# Shaping an antibody against an SCP2 domain

The starting design is an antibody Fv that sits across helices and a strand of its target, an SCP2 domain-containing protein from Gammaproteobacteria. Every structure and binding outcome here is computed, not measured.

Target: MKMTLLLIALGLKLQANALLDQSFRKKIRHINRIVVIKTADGKHSYSYLFRNNMIFCHPGSNKHATVELIWADPEKALQVMLSNEQLDTFSAMGKGELVIKGNFQDALWFTDIAT

Starting design: VH: QVQLVQSGAEVKKPGSSVKVSCKASGGSISNEMISWVRQAPGQGLEWMGWILPRAGLTNYAQKFQGRVIITADESSNTAYMELNSLKSEDTAVYYCAKYQLGIYEGDYFYLPLFADIWGQGTMVTVSS VL: DIVLTQTPLSLPVSLGDQASISCRSSQSLLNSNGNSNLHWYLQKPGQSPKLLIYKVSNRFSGVPDRFSGSGSGTDFTLKISRVEAEDLGVYFCSQAGPSLAPTFGAGTKLELK

The two are predicted to dock like this:
Amino acid sequence: MKMTLLLIALGLKLQANALLDQSFRKKIRHINRIVVIKTADGKHSYSYLFRNNMIFCHPGSNKHATVELIWADPEKALQVMLSNEQLDTFSAMGKGELVIKGNFQDALWFTDIAT
Amino acid sequence: QVQLVQSGAEVKKPGSSVKVSCKASGGSISNEMISWVRQAPGQGLEWMGWILPRAGLTNYAQKFQGRVIITADESSNTAYMELNSLKSEDTAVYYCAKYQLGIYEGDYFYLPLFADIWGQGTMVTVSS
Amino acid sequence: DIVLTQTPLSLPVSLGDQASISCRSSQSLLNSNGNSNLHWYLQKPGQSPKLLIYKVSNRFSGVPDRFSGSGSGTDFTLKISRVEAEDLGVYFCSQAGPSLAPTFGAGTKLELK
Repeated sequence: MKMTLLLIALGLKLQANALLDQSFRKKIRHINRIVVIKTADGKHSYSYLFRNNMIFCHPGSNKHATVELIWADPEKALQVMLSNEQLDTFSAMGKGELVIKGNFQDALWFTDIAT
Repeated sequence: QVQLVQSGAEVKKPGSSVKVSCKASGGSISNEMISWVRQAPGQGLEWMGWILPRAGLTNYAQKFQGRVIITADESSNTAYMELNSLKSEDTAVYYCAKYQLGIYEGDYFYLPLFADIWGQGTMVTVSS
Repeated sequence: DIVLTQTPLSLPVSLGDQASISCRSSQSLLNSNGNSNLHWYLQKPGQSPKLLIYKVSNRFSGVPDRFSGSGSGTDFTLKISRVEAEDLGVYFCSQAGPSLAPTFGAGTKLELK
């Protein structure tokens, strides 16, 4: 269940930044995107909705997602996401541990604001 | 289609530095992964490092860590490779190459990391 | 670092021969999704390298169908069904996926007997 807790904690961090950090609010201004993070086995998924300068989150996938970040292995996902290093995320993509479905530019943007 | 044109040949003394340029045309380097690969005379290919300007990321081969600096100037659409403390063993042709950052297969985006466009090469000769 | 070992290092042929070049990786290149990011380049005399095959078996644009790639994990093969004069040069295998740090095999020189 560590993966589920990490996804929830990320949502809370993003929401807190939207409330408390003026620099972060500028990065999400006028952004209308839906990002899903999930595992390939379907056991873990979480949706991050960016609309009207606000961030909403819900468990599960979202059919309107502009991009899905799909991890092959929850343990590897935890390792990479907790490292907080963008190079580690790119390495995971190169290894096929992380697969991107949808708009890659939205994935790049999301990884930038989440770190 | 992107083309990569490199600066001309250089002759350098040991202990000096060289800075090779790689100008892109037909596309912007901002979203591209630009890699530097060298080839000593009669030898194989040796990766030195790459830059991904949009992400502000660089990655260097361990052998060159501390001696190589790879930069990009998005306004001139040019990548640079600077190699310091030159030795005779650094005599080589230096190539810049554009790595295909990713490809779509259906809705899925993958990073296969292959070099689809290469510059013409820059001969750097280090001799006393 | 991932070491790629090519055999043979020199491959003398007659035009029209079938040629086969091996590339072995010091560790598996098999990704979590079942793919391997192993690529092949050709460097003709006096030229820059050019991409032939990406992801084991995919021919790059403009590459004739006499070139084929195969393999998985640690063992990969490039085959030329009928060698033509324009195929002469040095063939390199390469990987970059697992570490984002490209490595190359030492090369195989395809040359006339």

Binder residues carry H: (heavy chain) or L: (light chain), and target residues have no prefix. Numbering runs sequentially along each chain.

In CDR-H3, H:D107 and H:F109 pair backbone to backbone with G102 and I100. CDR-H2 covers L87 and F90, while CDR-L1 meets G94 and K95. Each mutant is built from, and compared with, the best design so far, called the parent.

## Mutant 1

H:Y108 lies against V99 and K101, L:S32 hydrogen-bonds to K95's backbone, and L:L100 touches F90 and S91. What do H:Y108D, L:S32R and L:L100V do?

The mutant ranks far worse and has no reliable pose. Losing aromatic cover over the strand may contribute.

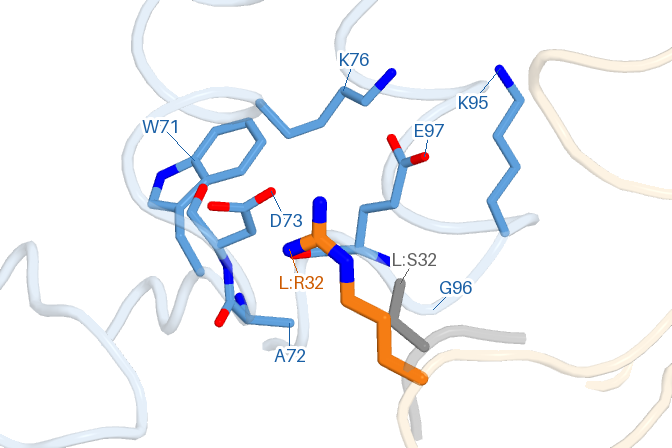
L:S32R overlaid on the parent's pose near K95 and E97, with the old side chain gray, the new orange and target residues blue. In every panel, a dashed line is a polar contact in that particular model; the text follows the consensus of the predictions, so the two can differ.

## Mutant 2

H:A55 grazes Q86 and F90, H:L111 touches M93, and L:N31 meets K95. How do H:A55T, H:L111V and L:N31Q fare?

They are predicted to weaken binding greatly. No dependable pose emerges, so contacts cannot explain why.

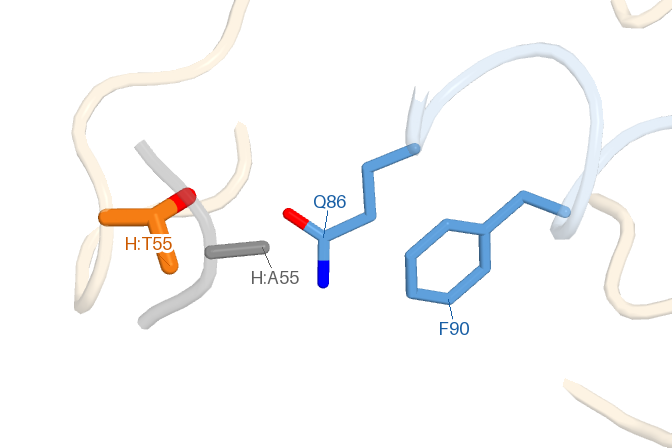
H:A55T overlaid on the parent's pose, beside Q86 and F90.

## Mutant 3

L:N31 rests on K95, L:N33 brushes G96, and L:P98 grazes S91 and K95. What follows from L:N31E, L:N33H and L:P98D?

The ranking is about unchanged, and the parent stays. L:E31 and L:D98 keep the old contacts, L:H33 reaches V99, and H:L111 gains G94. Losing L:S32's backbone bond to K95 may offset those gains.

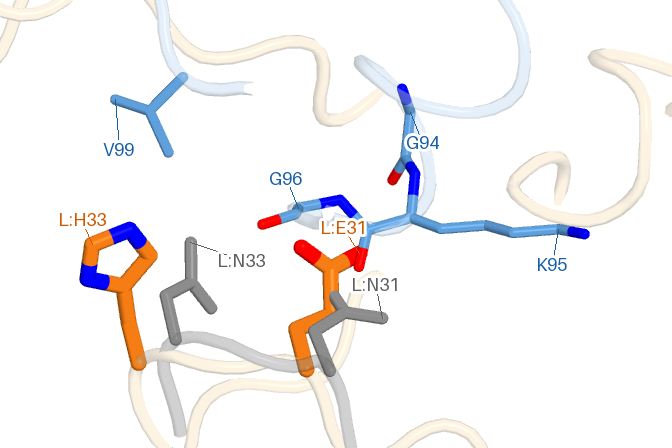
L:N31E and L:N33H near K95, G96 and V99.

## Mutant 4

H:N59 skims L87, L:G97 skims S91, G94 and K95, and L:L100 contacts F90 and S91. What about H:N59V, L:G97Y and L:L100S?

Binding is predicted to be much weaker, and the pose is uncertain. Tyrosine might crowd the helix, while serine offers F90 little nonpolar surface.

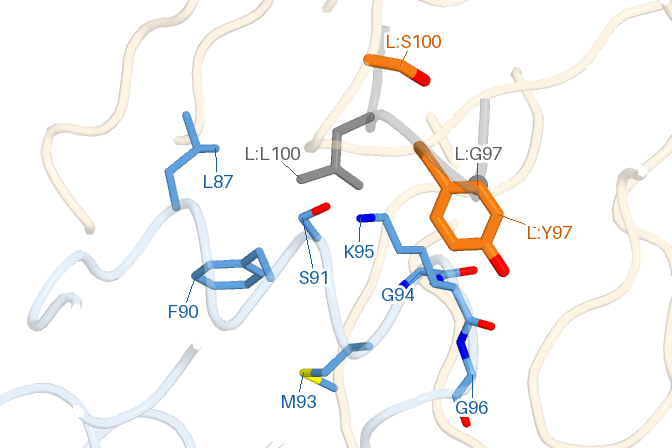
L:L100S and L:G97Y overlaid on the parent's pose, near F90, S91 and G94.

## Mutant 5

H:L52 and H:L57 press on F90, and H:Y104 hydrogen-bonds to the backbone of G102 and F104. Where do H:L52W, H:L57S and H:Y104Q lead?

This mutant ranks far worse and cannot be placed confidently. Disturbing the F90 packing and those bonds together is a plausible cause.

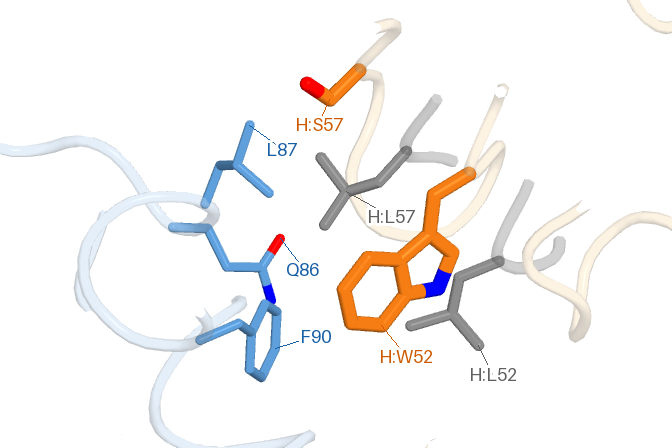
H:L52W and H:L57S with Q86, L87 and F90.

## Mutant 6

H:F109 touches M93, I100 and F104, L:S32 bonds to K95's backbone, and L:S99 has no steady partner. What do H:F109V, L:S32L and L:S99Y bring?

They are predicted to strengthen binding, and all three carry forward. H:V109 gives up M93 but keeps I100, F104 and the backbone bond. L:L32 keeps its bond and adds G96 and E97, while L:Y99 grazes S91.

Nearby, H:L111 gains F104, L:N31 bonds to G94's backbone, and L:P98 settles against K95. The compact, strand-favoring valine may let its neighbors close in, though no swap is tested alone.

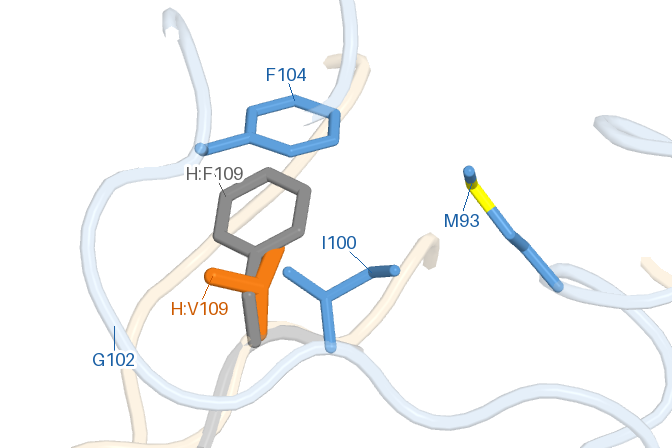
H:F109V among M93, I100 and F104.

## Mutant 7

In the new parent, H:N31 hydrogen-bonds to Q105, H:A55 brushes Q86 and D112, and H:V109 meets I100 and F104. How do H:N31D, H:A55L and H:V109F compare?

The result ranks far worse. H:L55 gains F90, L108 and D112, but H:D31 loses steady contact. H:F109 keeps valine's partners while H:L111 loses F104, perhaps displaced by the ring.

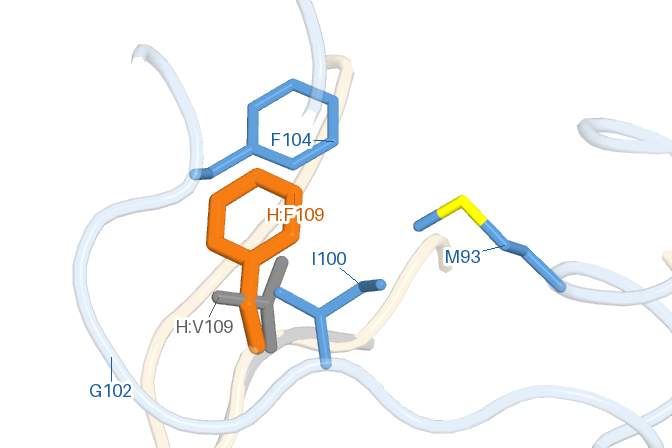
H:V109F beside I100 and F104.

## Mutant 8

H:N31 bonds to Q105, H:R54 leans on L108, and H:A55 skims Q86 and D112. What happens with H:N31Q, H:R54F and H:A55L?

The mutant is predicted to bind more tightly and becomes the parent. H:Q31 trades Q105 for L108, H:F54 covers L108 and D112, and H:L55 lies against Q86, F90 and D112. Broader nonpolar cover over the helices probably helps. H:A55L also appeared in mutant 7, so it does not guarantee a gain.

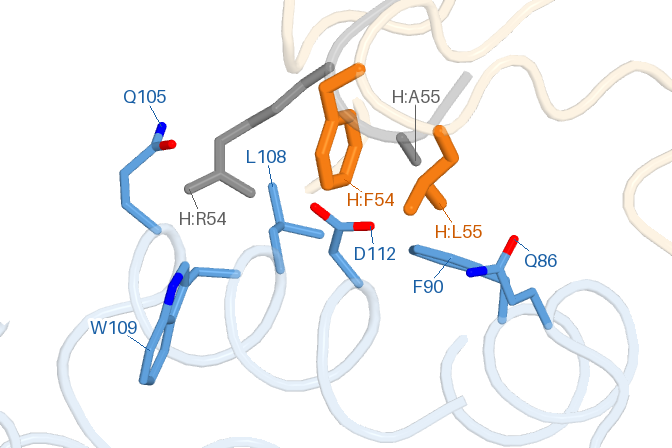
H:A55L and H:R54F with Q86, F90, L108 and D112.

## Mutant 9

H:Q31 touches L108, H:L101 spans F104 and L108, and L:P98 meets K95. What comes of H:Q31N, H:L101R and L:P98F?

Predicted binding weakens sharply. H:N31 and H:R101 hydrogen-bond to Q105 instead, and L:F98 retains K95. H:F54 loses D112 and H:L111 loses F104. Polar bonds seem a poor replacement for hydrophobic packing here.

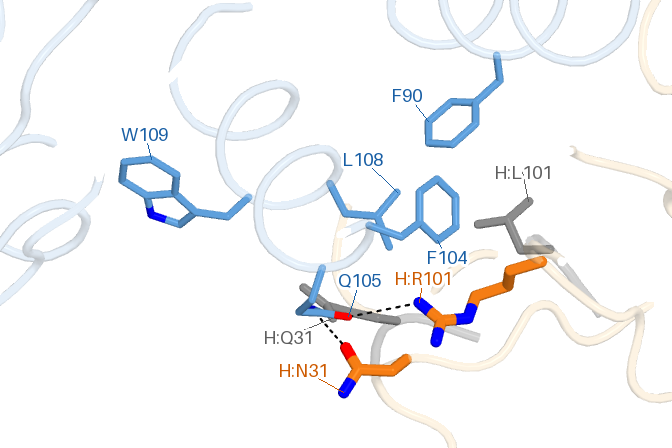
H:L101R and H:Q31N near F104, Q105 and L108.

## Mutant 10

H:F54 covers L108 and D112, H:L57 covers Q86 and F90, and H:L101 covers F104 and L108. How do H:F54Y, H:L57A and H:L101S perform?

Together they rank far worse. H:Y54 exchanges D112 for W109, H:A57 only grazes Q86, and H:S101 only grazes F104, which H:L111 loses. The shortened side chains probably leave hydrophobic surface uncovered.

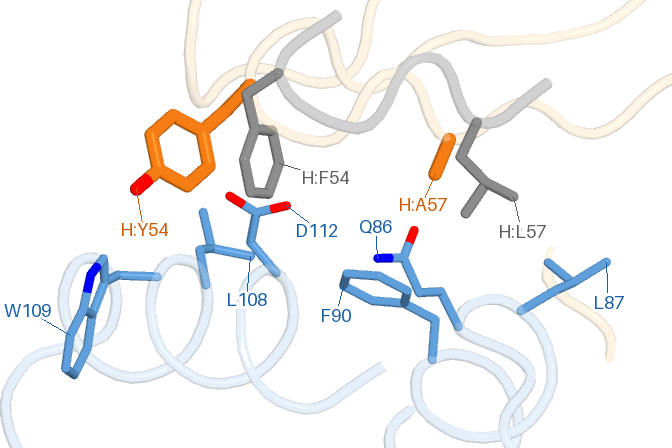
H:F54Y and H:L57A near Q86, F90, L108 and W109.

## Mutant 11

H:Q31 and H:L101 share L108, H:L101 also meets F104, and H:V109 touches I100 and F104. What do H:Q31D, H:L101I and H:V109F change?

The mutant is predicted to bind much more weakly. H:F109 gains M93 and H:L111 gains F90, but H:D31 and H:I101 have no steady partners, and H:F54 and H:L55 lose D112. Isoleucine branches nearer the backbone than leucine, which may spoil the fit.

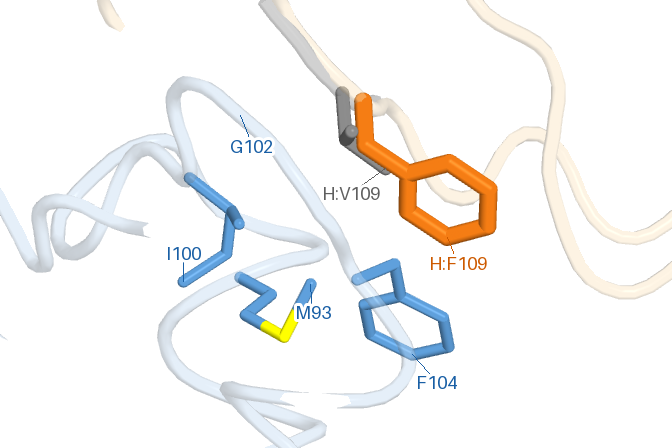
H:V109F with M93, I100 and F104.

## Mutant 12

H:L101 contacts F104 and L108, H:L111 contacts M93, G94 and F104, and L:N31 bonds to G94 and touches K95. What of H:L101N, H:L111F and L:N31Q?

These swaps are predicted to weaken binding markedly. H:N101 merely brushes F104, H:F111 loses G94, and L:Q31 keeps only the G94 bond. L:L32 loses G96 and its K95 bond. Both the hydrophobic patch and the light chain's hold appear to suffer.

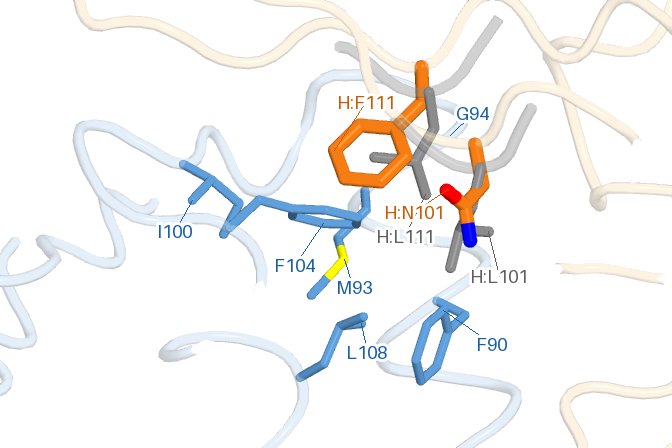
H:L111F and H:L101N among M93, G94, F104 and L108.

## Mutant 13

H:Q31 rests on L108, H:L101 on F104 and L108, and H:F114 has no steady contact. Where do H:Q31D, H:L101I and H:F114Y land?

They rank far worse than the parent. H:D31 skims Q105, H:I101 keeps only F104, and H:Y114 remains unengaged. H:F54 shifts from D112 to W109, and H:L55 loses Q86. Reduced cover on L108 is a likely cost.

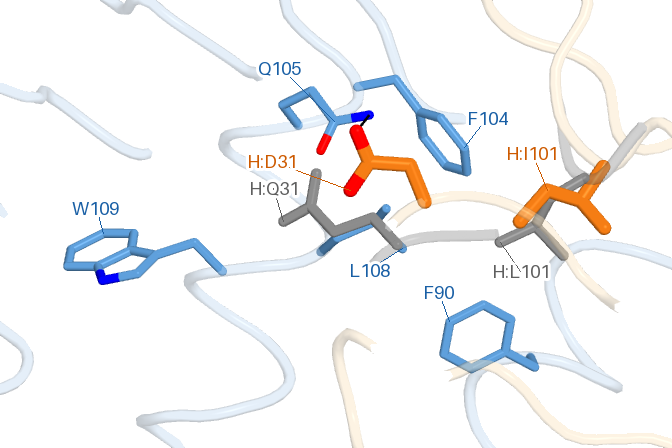
H:L101I and H:Q31D beside F104, Q105 and L108.

## Mutant 14

H:L101 spans F104 and L108, H:D107 touches K101 and bonds to G102, and L:L100 meets F90 and S91. What results from H:L101I, H:D107Y and L:L100Y?

Much weaker binding is predicted, with no trustworthy pose. Earlier H:L101I mutants kept a pose, so the tyrosines may add trouble, by removing a charge near K101 or crowding F90.

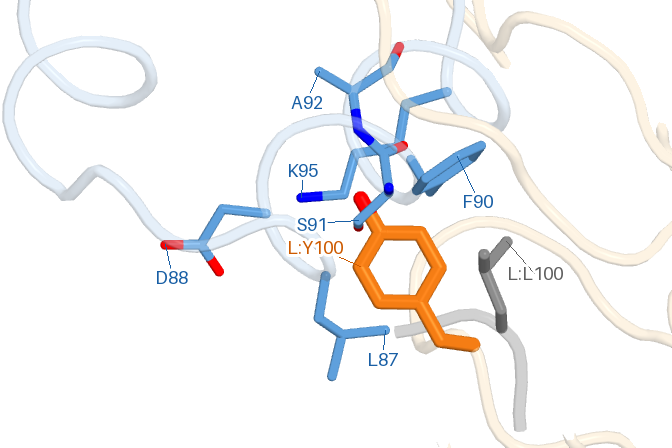
L:L100Y overlaid on the parent's pose, near L87, F90 and S91.

## Mutant 15

H:Q31 touches L108, H:V109 touches I100 and F104, and L:A96 lacks a steady partner. How do H:Q31D, H:V109F and L:A96E turn out?

This combination ranks far worse. Neither new acid engages the target steadily. H:F109 adds M93, but H:L111 trades F104 for F90, H:L101 loses L108, and H:F54 loses D112. The ring may unsettle its neighbors, although H:V109F always comes with H:D31, so their effects cannot be separated.

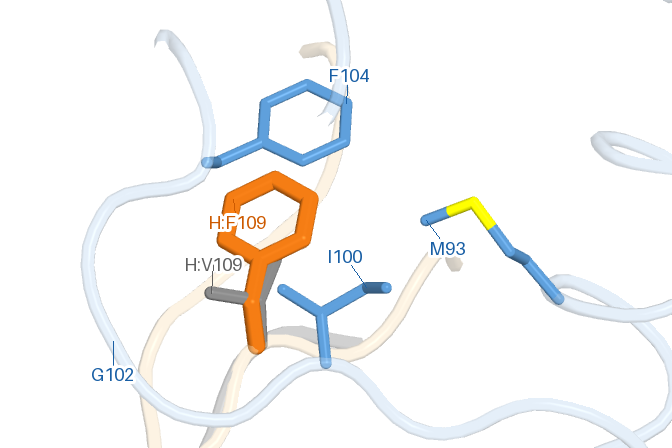
H:V109F near M93, I100 and F104.

## Mutant 16

H:Y108 covers V99 and K101, H:L111 meets M93, G94 and F104, and L:L32 lies along K95, G96 and E97. What do H:Y108I, H:L111Q and L:L32E do?

They are predicted to weaken binding severely, leaving the pose unresolved. Polar replacements for both leucines may undo packing, and E97 might repel the glutamate.

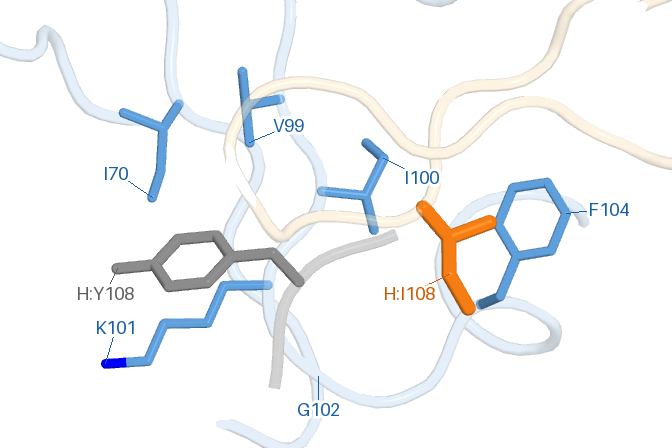
H:Y108I overlaid on the parent's pose, beside V99 and K101.

## What this target wants

Mutant 8 is the best design and ranks far better than the start. It carries H:N31Q, H:R54F, H:A55L, H:F109V, L:S32L and L:S99Y.

Final design: VH: QVQLVQSGAEVKKPGSSVKVSCKASGGSISQEMISWVRQAPGQGLEWMGWILPFLGLTNYAQKFQGRVIITADESSNTAYMELNSLKSEDTAVYYCAKYQLGIYEGDYVYLPLFADIWGQGTMVTVSS VL: DIVLTQTPLSLPVSLGDQASISCRSSQSLLNLNGNSNLHWYLQKPGQSPKLLIYKVSNRFSGVPDRFSGSGSGTDFTLKISRVEAEDLGVYFCSQAGPYLAPTFGAGTKLELK

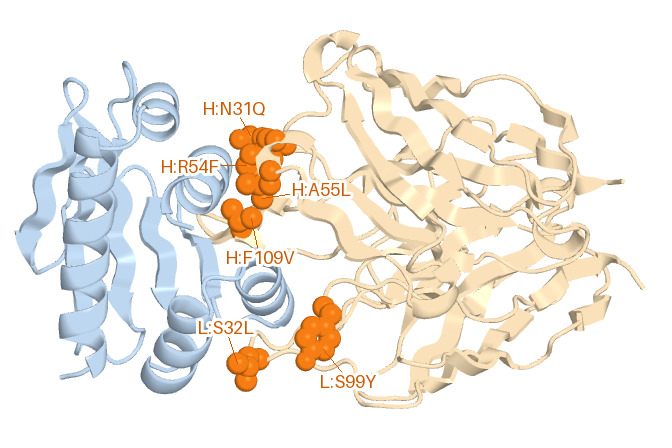
The final complex, with the target pale blue, the binder pale orange and changed side chains as orange spheres.

Because swaps came in groups, preferences at single positions are inferences. The predictions favor nonpolar cover over L87, F90, M93, F104 and L108, supplied by H:W50, H:F54 and the leucines H:L52, H:L55, H:L57, H:L101, H:L111 and L:L100, with neutral H:Q31 alongside.

They also favor backbone pairing through H:D107 and compact H:V109, supported by aromatic H:Y104 and H:Y108. From G94 to E97, they favor hydrogen bonding by L:N31 and packing by L:L32.

The predictions disfavor combinations that shorten the interface leucines or make them polar, or that pair H:D31 with H:F109. Every mutant replacing H:L101 ranks far worse, even with isoleucine, suggesting that shape matters there as well as hydrophobicity.